# Shaping a minibinder against a phycobilisome protein

A phenylalanine stands out from one helix of the target, a phycobilisome protein from Cyanophyceae, and leucines of the starting binder gather around it. That binder has 64 residues, forming two helices joined by a loop. All structures and binding effects described here come from computation rather than experiment.

Target sequence: MYAINNQLSQQCIEADGRYLDAVEIRTFEKFAESYQTRLQVYQEVQQNSDALVLGALKKLSRRHPELIRKSGKRCHYDLSSTLRYAALSMLRDDVRFFDETVIIWLDTVLVAHRKYSKCTEAYTFLAEEIAHQLSHDAAHLLQPYMDSVIQLLDSHVK

Starting binder: SEERKKILNEELSEAGKEFLALLYRLLDILRKPDGEKNQKEIVEAIDELIDSENRVLEVIDKMF

Here is the predicted structure of the unmutated complex.
Amino acid sequence: MYAINNQLSQQCIEADGRYLDAVEIRTFEKFAESYQTRLQVYQEVQQNSDALVLGALKKLSRRHPELIRKSGKRCHYDLSSTLRYAALSMLRDDVRFFDETVIIWLDTVLVAHRKYSKCTEAYTFLAEEIAHQLSHDAAHLLQPYMDSVIQLLDSHVK
Amino acid sequence: SEERKKILNEELSEAGKEFLALLYRLLDILRKPDGEKNQKEIVEAIDELIDSENRVLEVIDKMF
């Protein structure tokens, strides 16, 4: 069973055993205050997911047509899955959840069969599609998650 | 389909609204002075919040 937010889950456990202080309550308040916006952004990503991924793949295809011809279905799956986890992690406001799920999965795939620089380009194009096609709130809220992916991929280049 | 996506998004909006209402209910309890807090009320509010969280996640799972 997945918790919506690991920090909030810990605060709920602690609230069962002690009173939360003002700082802890304020963290809880900030999560509640941003929740509706985060849910709306999640829905925006869900509605546009296919278009965002296809837009990224079009850009990738112009740079590396042989990659798309050879591995296009796999690229589509990887980008779609990463976008799904980024949107879910953003809704949860939980970068650690994203790092633990994306790092394990992408690192496993990349170790097995992938050229890291082309993957970096693919996810850079996906981040561009998010910034250009979605609302300002969506671009802003998703940016930390997309940056985390790109940083992971860059750590494997050389 | 587009009709299925619309239904699931409406379902997600309703589940999220319920979750947010329960979150604010828990916050109202937690903001009370320590002498006015009721442990049973806190536990019940947490249990309801967890149930609502699971409903949000169930709708999300249907979307994928």

Each candidate mutates the parent, meaning the best binder so far, and is compared with it.

## The far end of the second helix

Q: Binder I60 rests against target Y42 and L88. What does I60T do?

A: It ranks better and becomes the parent. T60 keeps the Y42 contact, and binder M63 gains a backbone hydrogen bond to target Q46. A small polar side chain may suit this spot, although T60 shows no hydrogen bond to the target.

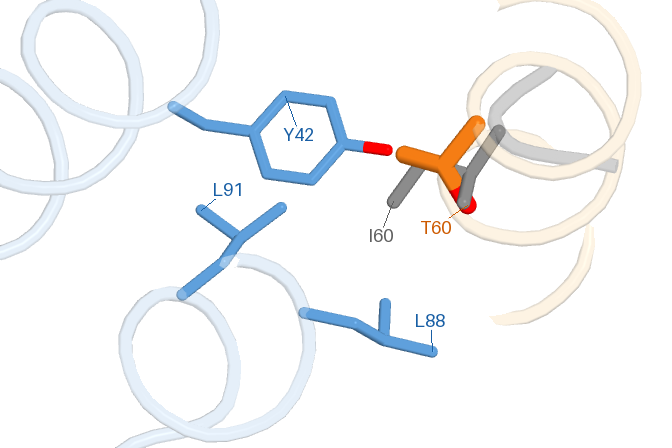
I60T beside target Y42, L88 and L91, with the old side chain gray, the new one orange and target residues blue. In every panel, a dashed line is a polar contact in that particular model; the description keeps to bonds found in a majority of the models.

Q: Binder T60 touches target Y42. How does T60V compare?

A: This candidate ranks worse. Valine still touches Y42, but the M63 hydrogen bond disappears. Since valine and threonine are similar in shape, the hydroxyl probably matters more than size.

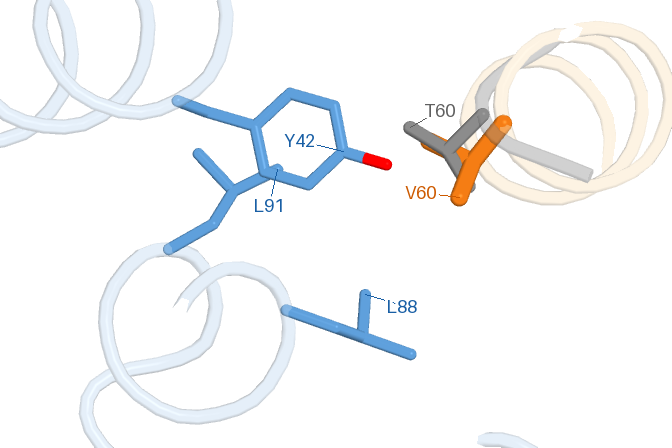
T60V with target Y42, L88 and L91.

Q: Binder V56 grazes target Y35 and L91, while binder F64 lies against target Y42, Q46, S49 and R84. What follows from V56R/F64Y?

A: The pair ranks far worse, and no reliable bound arrangement emerges. A long, charged arginine may fit poorly near those hydrophobic residues, but neither mutation is tested alone.

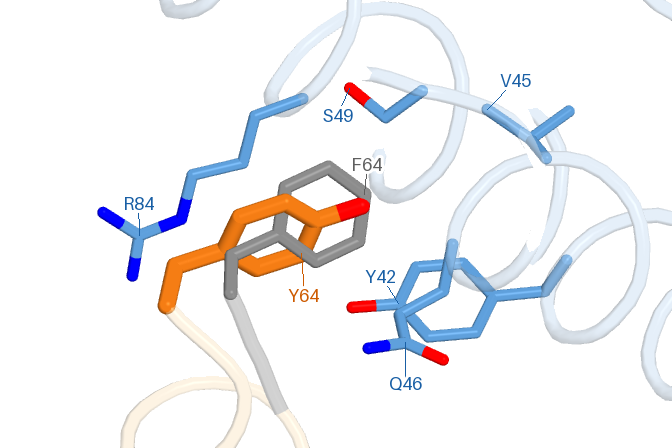
F64Y with target Y42, V45, Q46, S49 and R84.

## Along the first helix and across the loop

Q: Binder L27 sits against target F28 and E29. What happens with L27K?

A: It is predicted to be very harmful. Lysine touches E29 without forming a salt bridge and loses F28. Leucine's fit against the ring seems worth more than an opposite charge near the glutamate.

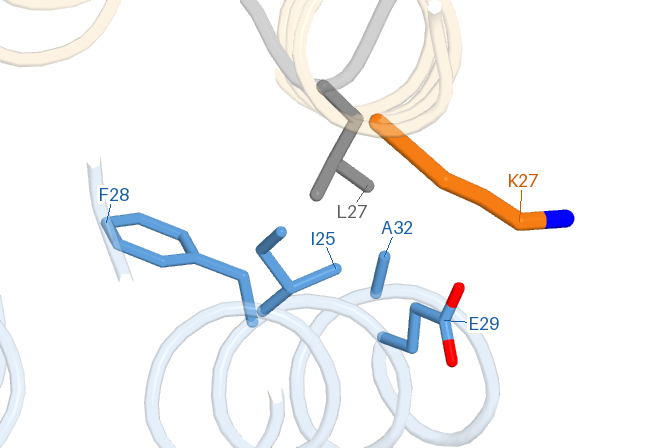
L27K with target I25, F28, E29 and A32.

Q: Binder L30 contacts target L20 and I25. How does L30K fare?

A: It ranks far worse. K30 keeps L20 and hydrogen-bonds to the backbone of target R18, but lets go of I25. The new bond probably cannot repay the cost of putting a charge in a hydrophobic patch.

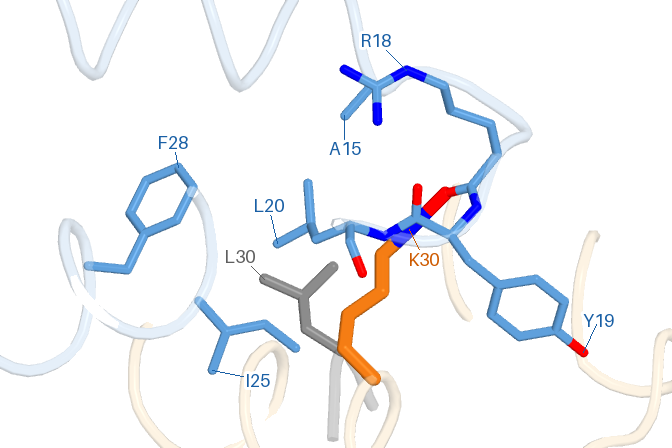
L30K with target A15, R18, Y19, L20, I25 and F28.

Q: Binder L12 nestles among target L39, Y42 and Q43. What is the effect of L12N?

A: The prediction is that it is severely harmful, and the binder can no longer be placed with confidence. Asparagine is roughly leucine's size but polar, which suggests that this site needs a nonpolar surface.

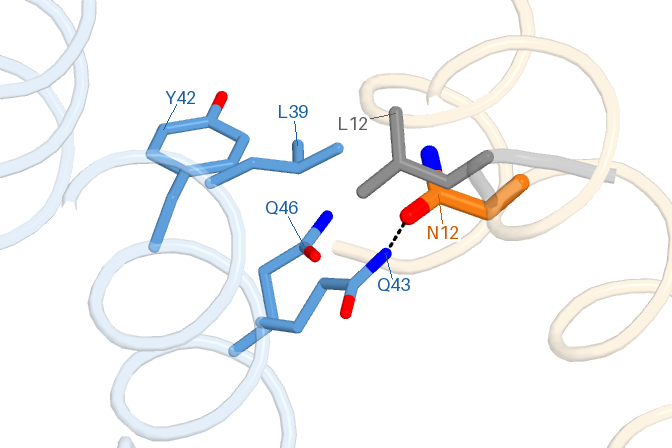
L12N with target L39, Y42, Q43 and Q46.

Q: Binder I42, early in the second helix, touches target Y19. What about I42L?

A: The swap is predicted to be harmless but brings no gain, so the parent stays. Leucine contacts target A15 instead. Either branching pattern appears to serve here.

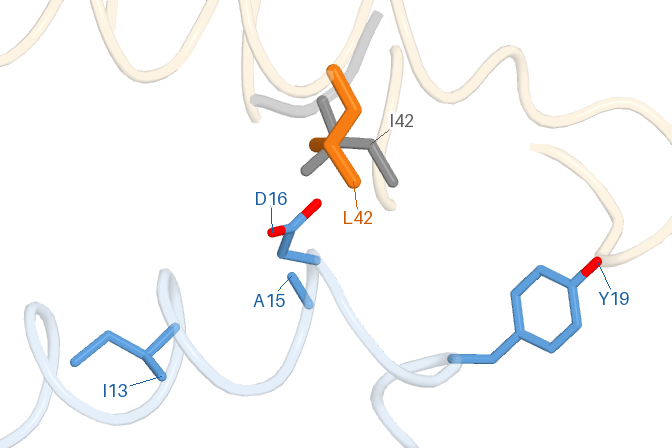
I42L with target I13, A15, D16 and Y19.

## Around target Y35 and I4

Q: Binder F19 meets target F31 and Y35, and binder F64 meets target Y42, Q46, S49 and R84. Where does F19N/F64E land?

A: It ranks worse. N19 hydrogen-bonds to Y35 but loses F31, and E64 retains only R84. Lost aromatic packing is a plausible cause, though the cost cannot be divided between the mutations.

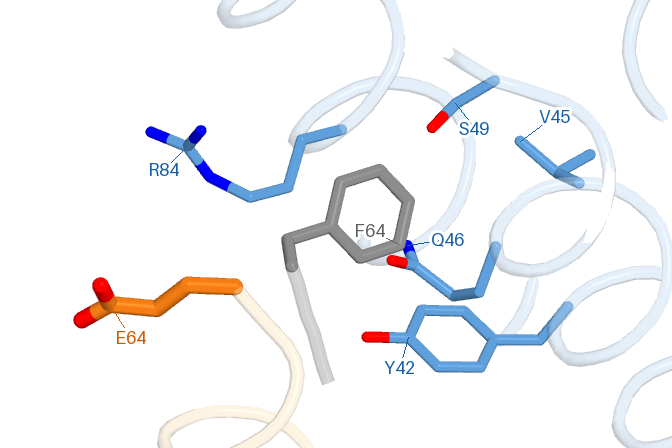
F64E with target Y42, V45, Q46, S49 and R84.

Q: Binder L20 lies on target A32 and Y35. What does L20F bring?

A: It is predicted to be harmful. The ring keeps Y35 but trades A32 for target Q36, perhaps because it is too bulky to settle where leucine does.

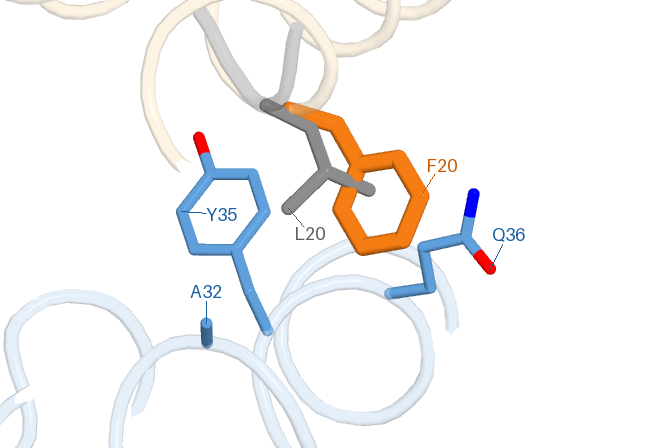
L20F with target A32, Y35 and Q36.

Q: Binder L49 has no consistent partner on the target. How does L49F rank?

A: It ranks worse. F49 reaches target I4, while binder L26 loses target F28. The added bulk may disturb packing elsewhere.

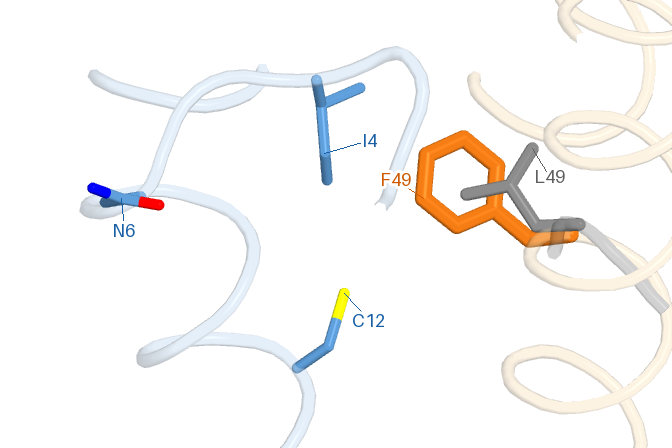
L49F with target I4, N6 and C12.

Q: Binder I50 also lacks a lasting target contact. What comes of I50V?

A: It ranks about level with the parent and is not kept. V50 touches target A3, and binder I46 touches target C12. This position seems to tolerate a smaller side chain.

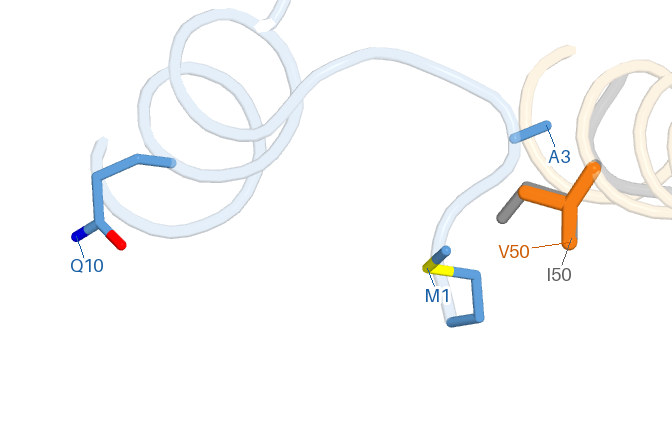
I50V with target M1, A3 and Q10.

## The face of the first helix

Q: Binder L27 still lies against target F28 and E29. What does L27W do?

A: The candidate ranks far worse. Tryptophan touches both residues, but the salt bridge from binder R31 to target E29 is lost. The large ring may crowd the site.

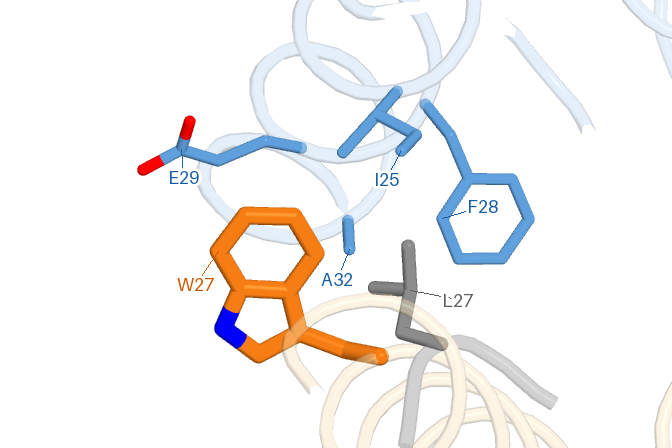
L27W with target I25, F28, E29 and A32.

Q: And L27F, replacing the same leucine beside target F28 and E29?

A: This too is predicted to be very harmful. F27 keeps both partners and adds target A32, so the contacts do not explain the result. Taken with lysine and tryptophan, it suggests a need for leucine's particular shape and nonpolar character.

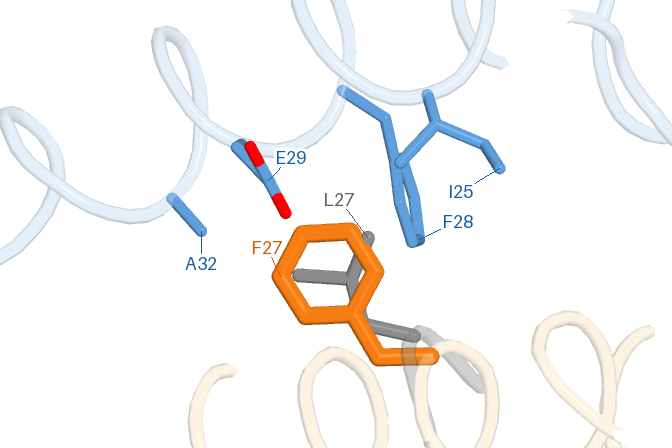
L27F with target I25, F28, E29 and A32.

Q: Binder S13 hydrogen-bonds to target Q43, while binder L49 has no regular partner. How does S13H/L49Y fare?

A: Together they rank far worse. H13 loses the bond and only brushes target Q36, L39 and Q43, while Y49 skims target L8. The missing bond, the extra bulk at 49, or both could be responsible.

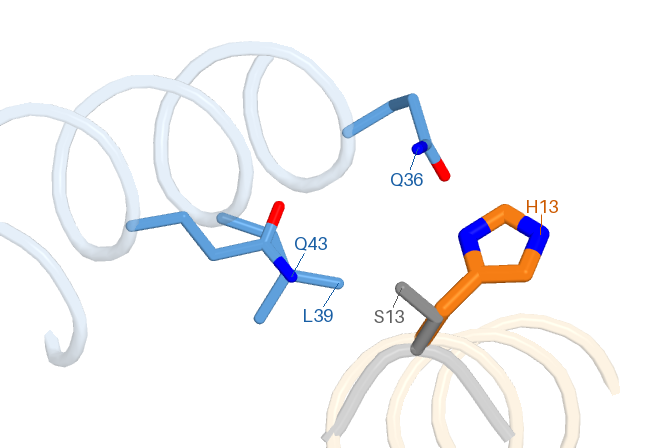
S13H with target Q36, L39 and Q43.

Q: Binder K5 makes no persistent target contact. What is the effect of K5Q?

A: It is predicted to be helpful, and this candidate becomes the parent. Q5 hydrogen-bonds to target Q46. Its amide can both donate and accept, which probably suits a glutamine partner.

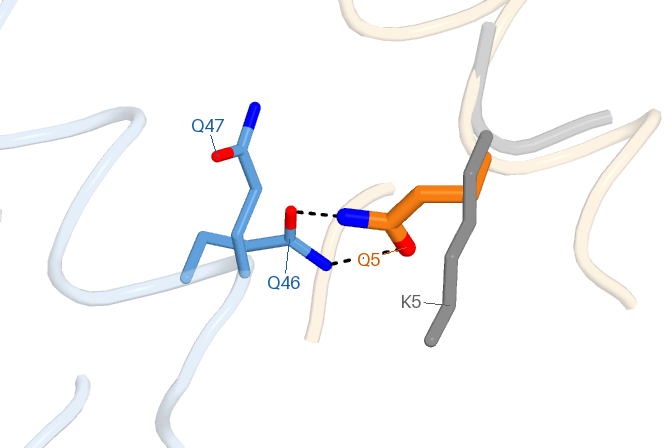
K5Q with target Q46 and Q47.

Q: Binder L26 leans on target F28. How does L26I compare?

A: It ranks worse. Isoleucine still touches F28, but binder I42 loses target Y19 and binder D61 loses a salt bridge to target R84. Branching nearer the backbone may subtly alter how the helices sit.

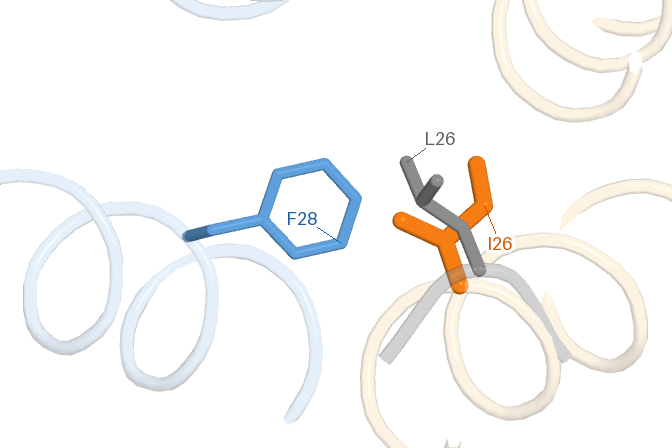
L26I with target F28.

## The loop and the middle of the interface

Q: Binder D34 touches target Y19. Binder E53 contacts target A3 and I4, hydrogen-bonds to the I4 backbone and forms a salt bridge with target R92. What does D34K/E53D do?

A: The pair ranks better, and both mutations pass into the parent. K34 keeps the Y19 contact and adds a backbone hydrogen bond to it. D53 loses A3 but preserves the I4 and R92 interactions, while binder L57 now meets R92. The shorter acid may allow a closer fit, but neither mutation can be credited alone.

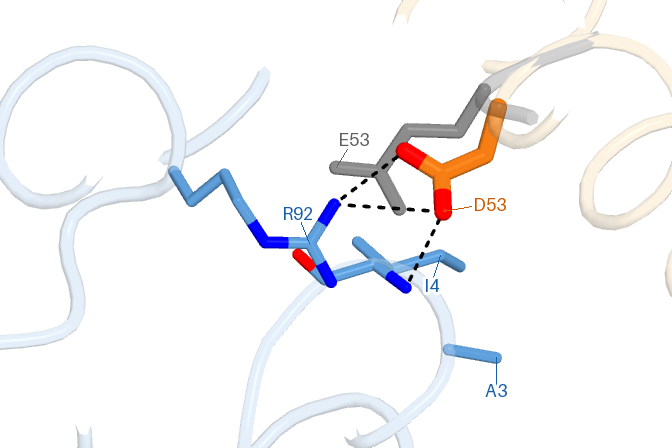
E53D with target A3, I4 and R92.

Q: Binder G16 makes only faint contact with target Y35 and L39. What happens with G16L?

A: It ranks far worse. Leucine reaches target L39, Y42 and L91, but the binder shifts, losing the hydrogen bonds from its Q5 and N9 and the contact between its L12 and target L39. Glycine probably lets the helix lie close to the target.

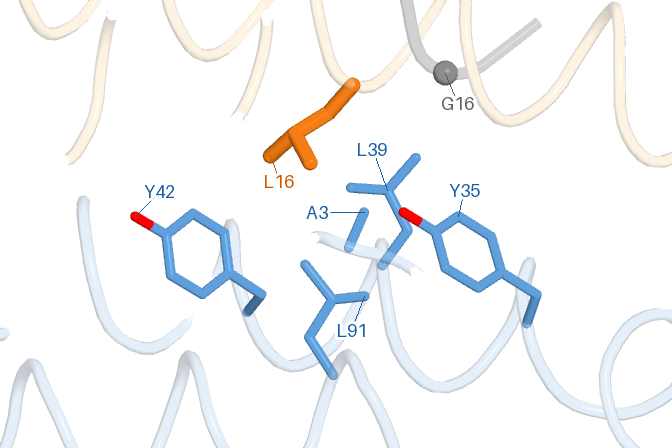
G16L with target A3, Y35, L39, Y42 and L91.

## The resulting binder

The best design carries K5Q/D34K/E53D/I60T. It ranks far better than the start, and its interface is predicted with confidence.

Final binder: SEERQKILNEELSEAGKEFLALLYRLLDILRKPKGEKNQKEIVEAIDELIDSDNRVLEVTDKMF

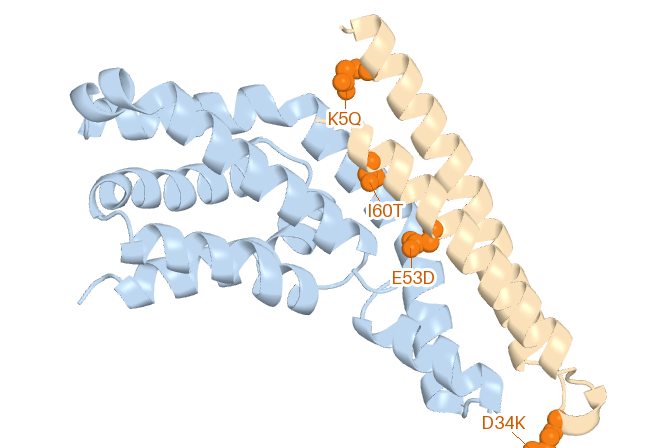
The final complex, with the target pale blue, the binder pale orange and side chains that differ from the start as orange spheres.

## What this target wants

The predictions favor a closely fitted hydrophobic face on the binder's first helix. That means leucine at 12 against target L39 and Y42, at 20 against target A32 and Y35, at 26 and 27 against target F28, and at 30 against target L20 and I25. Glycine at 16 appears to leave room for this fit. Phenylalanines at binder 19 and 64 look worth keeping, though they were changed only alongside other mutations.

Around that face, the predictions favor compact polar groups: glutamine at binder 5 for target Q46 and threonine at 60 beside target Y42. Less certain, because they come from paired mutations, are serine at 13 for target Q43, lysine at 34 by target Y19, and aspartate at 53 for target I4 and R92. Binder positions 42 and 50 tolerate the conservative swaps tried.

The predictions argue against polar or charged replacements at binder 12, 27 and 30, rings at 20, 27 and 49, isoleucine at 26 and bulk at 16. On this surface, an added contact often fails to make a better design.